Client: The target is phosphoglycerate mutase from the Patescibacteria group.

Target sequence: MNIFVIRHGITELNKQRKVNGQIDEPLSLEGAEQAKATIPIIPKSIRYIYTSPLIRARQTAEIINTKLNHPIFSIDELTEIHMGTLAGYSWEEMELGEELKKRHRTVQFDYRPYGGESVKEVKKRVTEFLKKLKKKHKDNEVLIITHGGIIRLLYLLEQNKVVDETEKHVSLLTFDLDKIIKNSTRGHDGA

Starting minibinder: MTDKEFEAMLKQGEDYAKKVTEKAFSKIEKARNDPKKHLRMINEVIIILQAEISFHQDEEESHPIKDPDLLKRLNDFIDSNKDTIEKLEKLKQ

The two are predicted to dock like this:
Amino acid sequence: MNIFVIRHGITELNKQRKVNGQIDEPLSLEGAEQAKATIPIIPKSIRYIYTSPLIRARQTAEIINTKLNHPIFSIDELTEIHMGTLAGYSWEEMELGEELKKRHRTVQFDYRPYGGESVKEVKKRVTEFLKKLKKKHKDNEVLIITHGGIIRLLYLLEQNKVVDETEKHVSLLTFDLDKIIKNSTRGHDGA
Amino acid sequence: MTDKEFEAMLKQGEDYAKKVTEKAFSKIEKARNDPKKHLRMINEVIIILQAEISFHQDEEESHPIKDPDLLKRLNDFIDSNKDTIEKLEKLKQ
């Protein structure tokens, strides 16, 4: 079962090279234009839109859905990684910023000391939602609007490898939900 | 992941955590007259070590180690990093 995924449009913190985390910042004007520019490439097979509850993702979903009139569902499990009190800083402002950035981008973090989330917690909430989504839907009918951290996790789960990407905002991505769910189980061979 | 692959990953984690810990305590001592920098260094090292602990625990949970000696080595690594985190937490006072 294939799903389509889009990272929200650019925000002012993104332009400043600051990490948003769960700061509820809206789209920039440029981010809204990016979302509008995506409308022509949205697959006609889409029937349902699921979005992170953060305003930048909701706005992206609403702009994309302008004339499509599909149901939009706000899903807490699609929220960006909770980075705790590190949100709103640039990696350059941190004493060990390059090492922290590398862990963030390779999905090897644990932000619980700062009131955030571990990889295990993010993986759990995302995979629980994706299992429910598979039970409800057919191939190619779902669009997800979410965040860079969640997309890196989806790549890791689908491909079982580190993906070092600087994904552009609002790029249309495709993921194999069956492969993600299979790779999220414990044990190496399923026996 | 096989036990052999896990062992290679664990060795990298052990070497990395040792280097971070050694450099961190030196830098933290040098920063003790700058309270903001001192606190930031401590917190950033704690996050790095906590991430090492969590990563290795999650990998073992997903792909359980069969070799009891390798499992003990993992647990020793986790305990050593927890001890370092406790020392760092005390320095915040």
């Amino acid at each position: 079962m294939n799903i389509f995924v889009i990272r929200h449009g650019i925000t002012e913190l993104n332009k400043q090279r600051k990490v948003n985390g769960q700061i509820d910042e809206p789209l920039s004007l440029e981010g809204a234009e990016q979302a509008k520019a995506t409308i022509p490439i949205i697959p006609k097979s889409i029937r349902y839109i699921y979005t992170s509850p953060l305003i930048r993702a909701r706005q992206t979903a609403e702009i994309i859905n302008t004339k499509l009139n599909h149901p939009i569902f706000s899903i807490d499990e699609l929220t960006e990684i909770h980075m705790g009190t590190l949100a709103g800083y640039s990696w350059e402002e941190m004493e060990l910023g390059e090492e922290l950035k590398k862990r963030h981008r390779t999905v090897q973090f644990d932000y619980r000391p700062y009131g955030g989330e571990s990889v295990k917690e993010v993986k759990k909430r995302v995979t629980e939602f994706l299992k429910k989504l598979k039970k409800k839907h057919k191939d190619n009918e779902v669009l997800i609007i979410t965040h860079g951290g969640i997309i890196r996790l989806l790549y890791l789960l689908e491909q079982n490898k580190v993906v070092d990407e600087t994904e552009k905002h609002v790029s249309l991505l495709t993921f194999d939900l069956d492969k993600i769910i299979k790779n999220s189980t414990r044990g190496h061979d399923g026996a | 992941m096989t036990d052999k692959e896990f062992e290679a990953m664990l060795k990298q984690g052990e070497d990395y955590a040792k280097k971070v810990t050694e450099k961190a305590f030196s830098k933290i001592e040098k920063a003790r007259n700058d309270p903001k920098k001192h606190l930031r260094m401590i917190n950033e090292v704690i996050i790095i070590l906590q991430a090492e602990i969590s990563f290795h625990q999650d990998e073992e949970e997903s792909h359980p180690i069969k070799d009891p000696d390798l499992l003990k080595r993992l647990n020793d690594f986790i305990d050593s990093n927890k001890d370092t985190i406790e020392k760092l937490e005390k320095l915040k006072q």

Consultant: All structures and binding effects here are computational predictions, not experimental measurements.

Client: What does changing binder Asp58 to Asn, in helix 2, do?

Consultant: It is predicted to weaken binding relative to the start, which remains the incumbent. Both side chains only graze target Lys120, but neutral Asn presumably gives up some attraction to it. Binder Arg40 also loses its salt bridge to target Glu95, and binder Ala51 its contact with target Arg103.

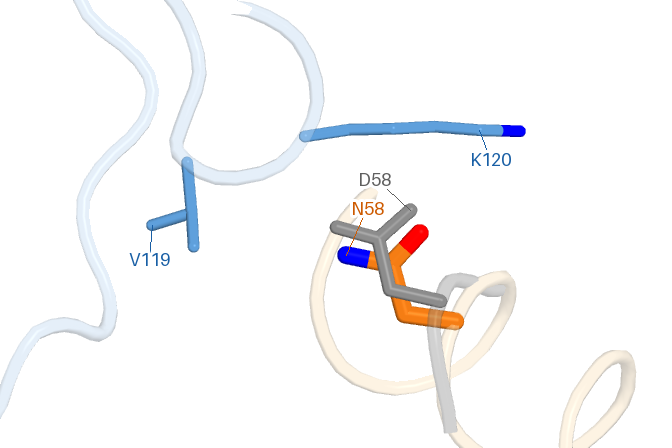
Binder Asp58 (gray) to Asn (orange), with target Val119 and Lys120 in blue. These views use one predicted model apiece and draw its polar contacts as dashes; the text follows the consensus of the predictions, so the two can differ.

Client: And Val45 to Leu, in the same binder helix?

Consultant: Predicted affinity is higher, so this mutant becomes the incumbent. Both residues rest against target Leu96, but binder Ala24 now joins in, and binder Val20 meets target Glu99. The larger side chain may help helix 1 settle against the target.

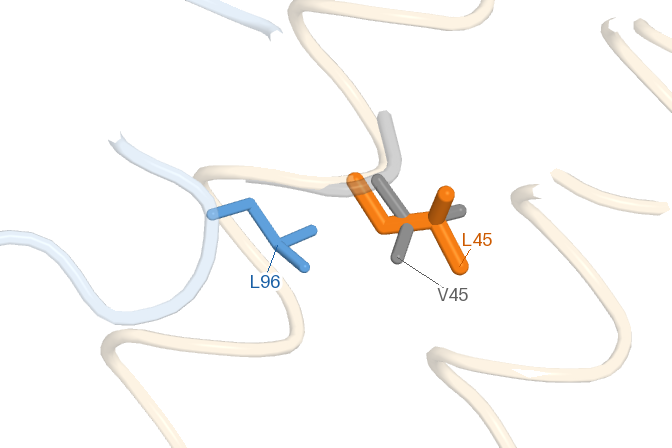
Binder Val45 to Leu, with target Leu96.

Client: What about binder Glu61 to Ser, late in helix 2?

Consultant: Predicted binding is reduced, and Glu stays. It forms a salt bridge with target Lys120, whereas short, uncharged Ser finds no lasting partner, which probably explains the loss.

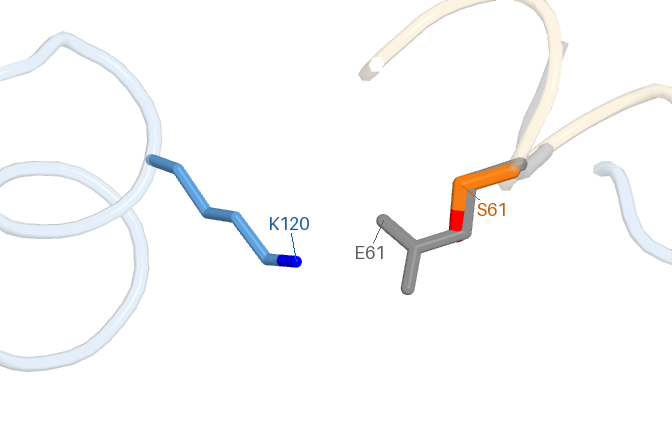
Binder Glu61 to Ser, with target Lys120.

Client: How does Lys23 to Asp fare, in binder helix 1?

Consultant: Predicted binding is essentially unchanged, so the incumbent stands. Lys pairs with target Glu99, while Asp makes no stable target contact. That salt bridge appears dispensable, as solvent-exposed ones often are.

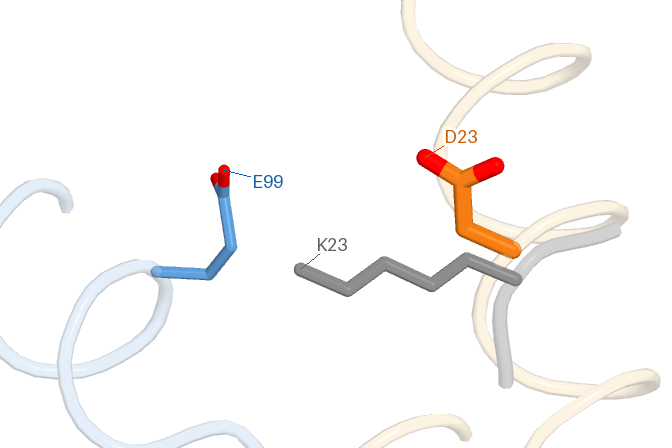
Binder Lys23 to Asp, with target Glu99.

Client: And Lys37 to Arg, in binder helix 2?

Consultant: Predicted affinity is about the same, and Lys is retained. Arg keeps the contact with target Glu95 and adds a salt bridge, but binder Arg40 loses its own bridge to that residue and binder Glu44 stops leaning on it. The gain and losses may cancel.

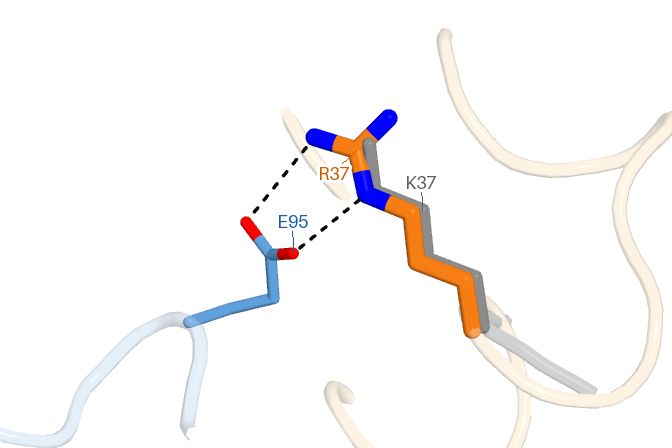
Binder Lys37 to Arg, with target Glu95.

Client: What happens with Glu89 to Met, in binder helix 3?

Consultant: The modelled interface deteriorates, so the edit is dropped. Glu only brushes target Tyr114, and Met has no persistent target contact. Binder Leu45 also parts from target Leu96, but the local contacts offer no clear explanation.

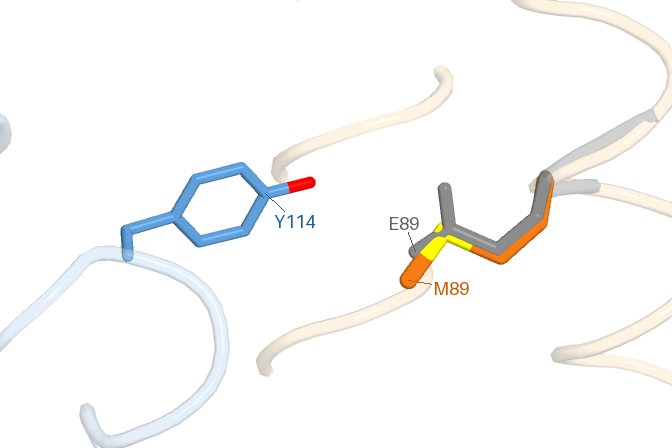
Binder Glu89 to Met, with target Tyr114.

Client: And Ile46 to Phe, in binder helix 2?

Consultant: This is predicted to diminish binding sharply, and Ile stays. Ile nestles against target Pro113 and Tyr114, whereas the mutant cannot be placed reliably on the target. The rigid ring may be too bulky, though there are no dependable contacts to confirm that.

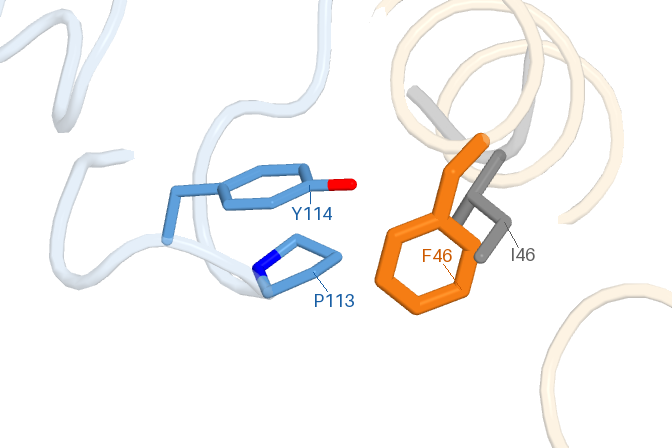
Binder Ile46 to Phe, with target Pro113 and Tyr114.

Client: What about His63 to Tyr, in a binder loop?

Consultant: Predicted binding hardly changes, so His remains. It lies against target Asp189, while Tyr just skims target Arg186, and binder Val20 loses contact with target Glu99. The particular contact this loop makes seems to matter little.

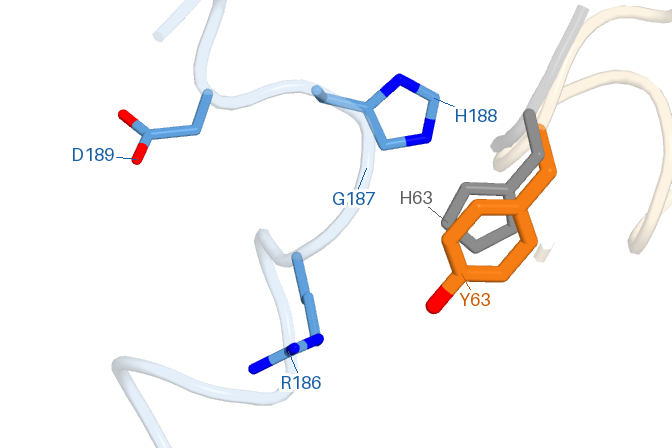
Binder His63 to Tyr, with target Arg186, Gly187, His188 and Asp189.

Client: How about Ser54 to Glu, in binder helix 2?

Consultant: Predicted affinity is much lower, and the incumbent holds. Ser hydrogen-bonds to target Asp110 and Arg112. Glu forms a salt bridge with that arginine but brings negative charge beside the aspartate, and repulsion probably dominates. Binder Asn43, Ile46 and Ile47 also lose packing against target Tyr114, Pro113 and Leu100, respectively.

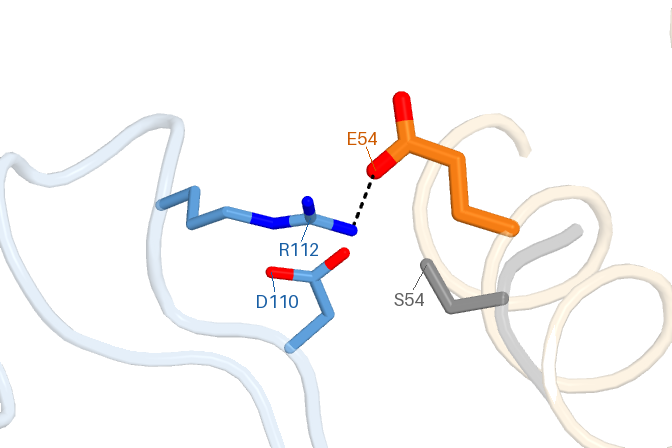
Binder Ser54 to Glu, with target Asp110 and Arg112.

Client: And nearby, binder Glu52 to Trp?

Consultant: That edit is predicted to weaken binding and is not kept. Glu forms a salt bridge with target Arg103. With Trp the binder sits differently, the new side chain touching target Ile63 and Thr66 and hydrogen-bonding to the backbone of target Glu62 and Ile63. The original charge pair may help orient the binder.

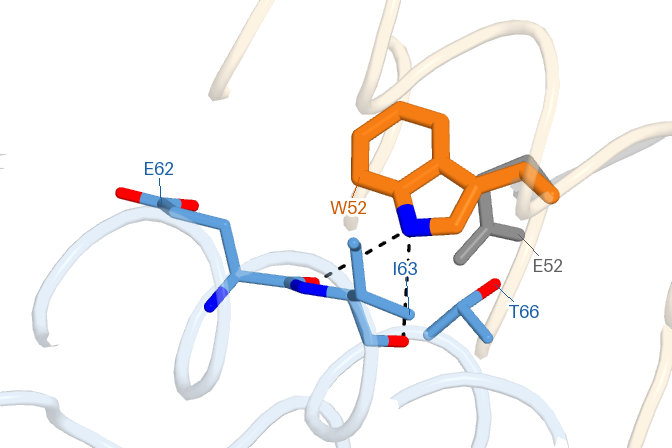
Binder Glu52 to Trp, with the old binder overlaid on the new pose beside target Glu62, Ile63 and Thr66.

Client: What does Met41 to Ile do, earlier in binder helix 2?

Consultant: It is predicted to boost binding, and joins Leu45 in the incumbent. Either residue touches target Glu95. However, binder Lys27 gains a salt bridge to that glutamate and contact with target Leu96, which binder Leu45 no longer meets. The benefit may be indirect, with branched Ile adjusting how the helices sit.

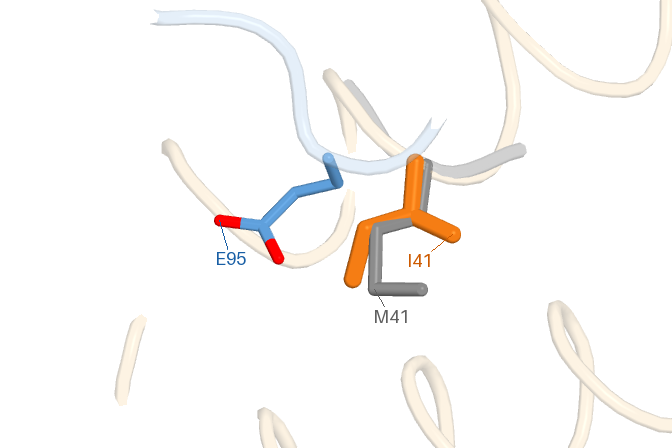
Binder Met41 to Ile, with target Glu95.

Client: And binder Ile47 to Lys, midway along that helix?

Consultant: The modelled interface improves, making this mutant the incumbent. Ile contacts target Leu86, Leu100, Tyr111 and Tyr114, while Lys lies along target Pro113 and Tyr114 as the binder shifts. Binder Glu5 gains a salt bridge to target Arg186, and binder Gln12 and Tyr16 gain hydrogen bonds to target Gln108 and the target Glu99 backbone, respectively. These helix 1 gains plausibly outweigh the lost hydrophobic packing, along with binder Asn43 leaving target Tyr114 and binder Lys27 leaving target Leu96.

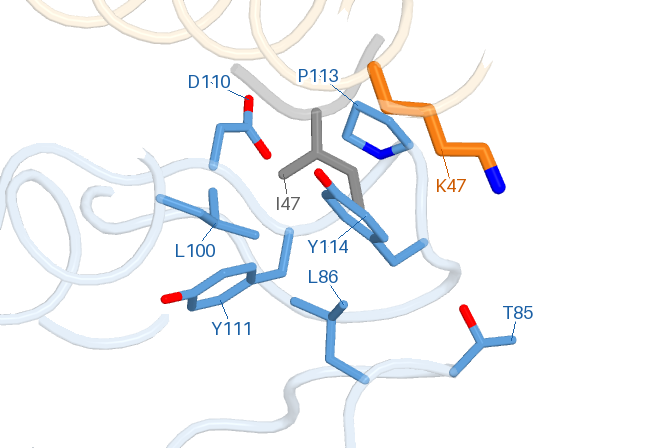
Binder Ile47 to Lys, with target residues including Leu86, Leu100, Tyr111, Pro113 and Tyr114.

Client: What about binder Ser54 to Lys?

Consultant: Predicted affinity stays roughly level, so Ser is kept. Its hydrogen bond to target Asp110 gives way to Lys lying across target Asp110, Arg112 and Pro113. Binder Lys47 adds a hydrogen bond to that proline's backbone, and binder Ile48 reaches target Leu100. A long side chain fits this incumbent, suggesting that Glu's problem is charge more than size.

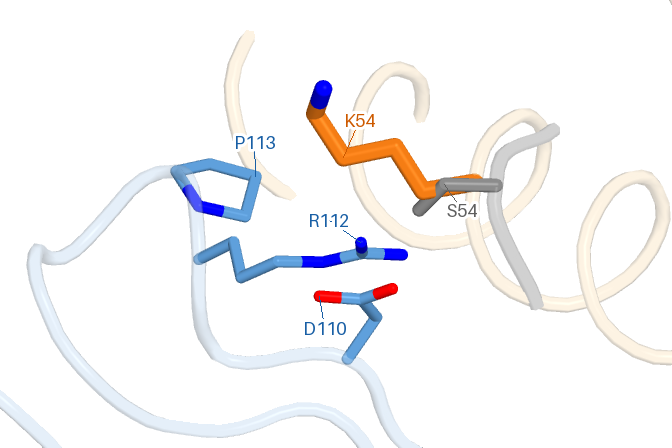
Binder Ser54 to Lys, with target Asp110, Arg112 and Pro113.

Client: And Lys19 to Glu, in binder helix 1?

Consultant: Predicted binding is effectively unchanged, and the edit is set aside. Lys has no regular target partner, while Glu forms a salt bridge with target Lys102. Binder Lys23 meanwhile loses contact with target Leu96, possibly offsetting the gain.

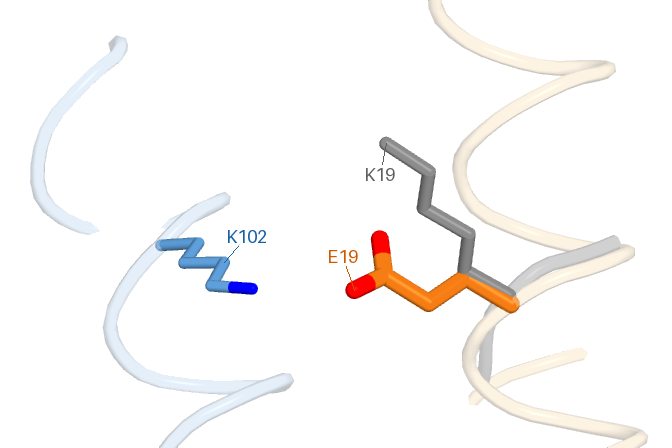
Binder Lys19 to Glu, with target Lys102.

Client: How does binder Lys37 to His compare?

Consultant: Predicted affinity is similar, leaving the incumbent in place. His retains contact with target Glu95 and adds a hydrogen bond to it, while binder Val20 meets target Leu96. As with Arg here, another polar link to an already well-partnered glutamate seems to add little.

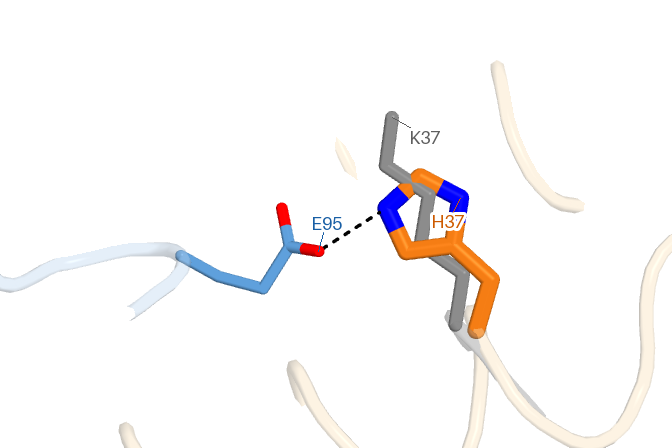
Binder Lys37 to His, with target Glu95.

Client: Which design is best overall?

Consultant: The one combining binder Val45 to Leu, Met41 to Ile and Ile47 to Lys. Its predicted binding is greatly improved over the start, and its interface is modelled with confidence.

Its sequence is: MTDKEFEAMLKQGEDYAKKVTEKAFSKIEKARNDPKKHLRIINELIKILQAEISFHQDEEESHPIKDPDLLKRLNDFIDSNKDTIEKLEKLKQ

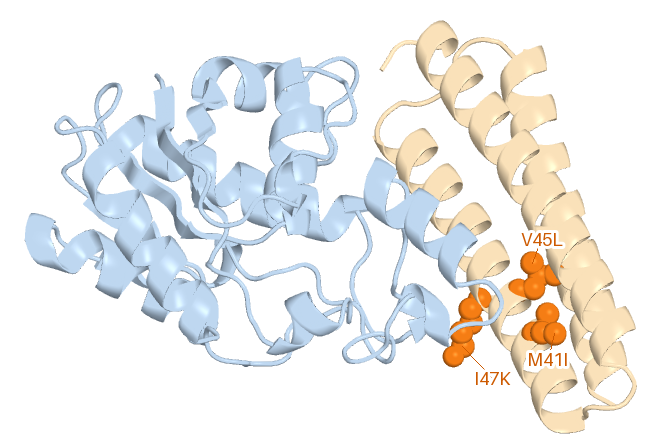
The final complex, with the target pale blue, the binder pale orange and side chains differing from the start as orange spheres.

Client: What does this target want from a binder?

Consultant: The predictions favor helix 2 as the main contact surface, supported by helix 1. Around target Glu95 and Leu96, they favor aliphatic binder residues, namely Ile41, Leu45 and Ile48, with binder Glu44 hydrogen-bonding to the target backbone and binder Lys27 and Arg40 supplying positive charge. Near target Pro113 and Tyr114, they prefer Lys to Ile at binder position 47, in a pose that engages binder Glu5, Gln12 and Tyr16.

They also favor acidic side chains: binder Glu52 facing target Arg103, and binder Asp58 and Glu61 by the target's Arg112 and Lys120 patch. Binder position 54, beside target Asp110, accepts Ser or Lys.

Above all, they argue against Glu at binder position 54 and Phe at 46, and also against removing the acids at 52, 58, 61 or 89. Extra polar contacts from binder positions 19 and 37 bring no clear predicted gain, so judge each edit by its effect on the whole interface.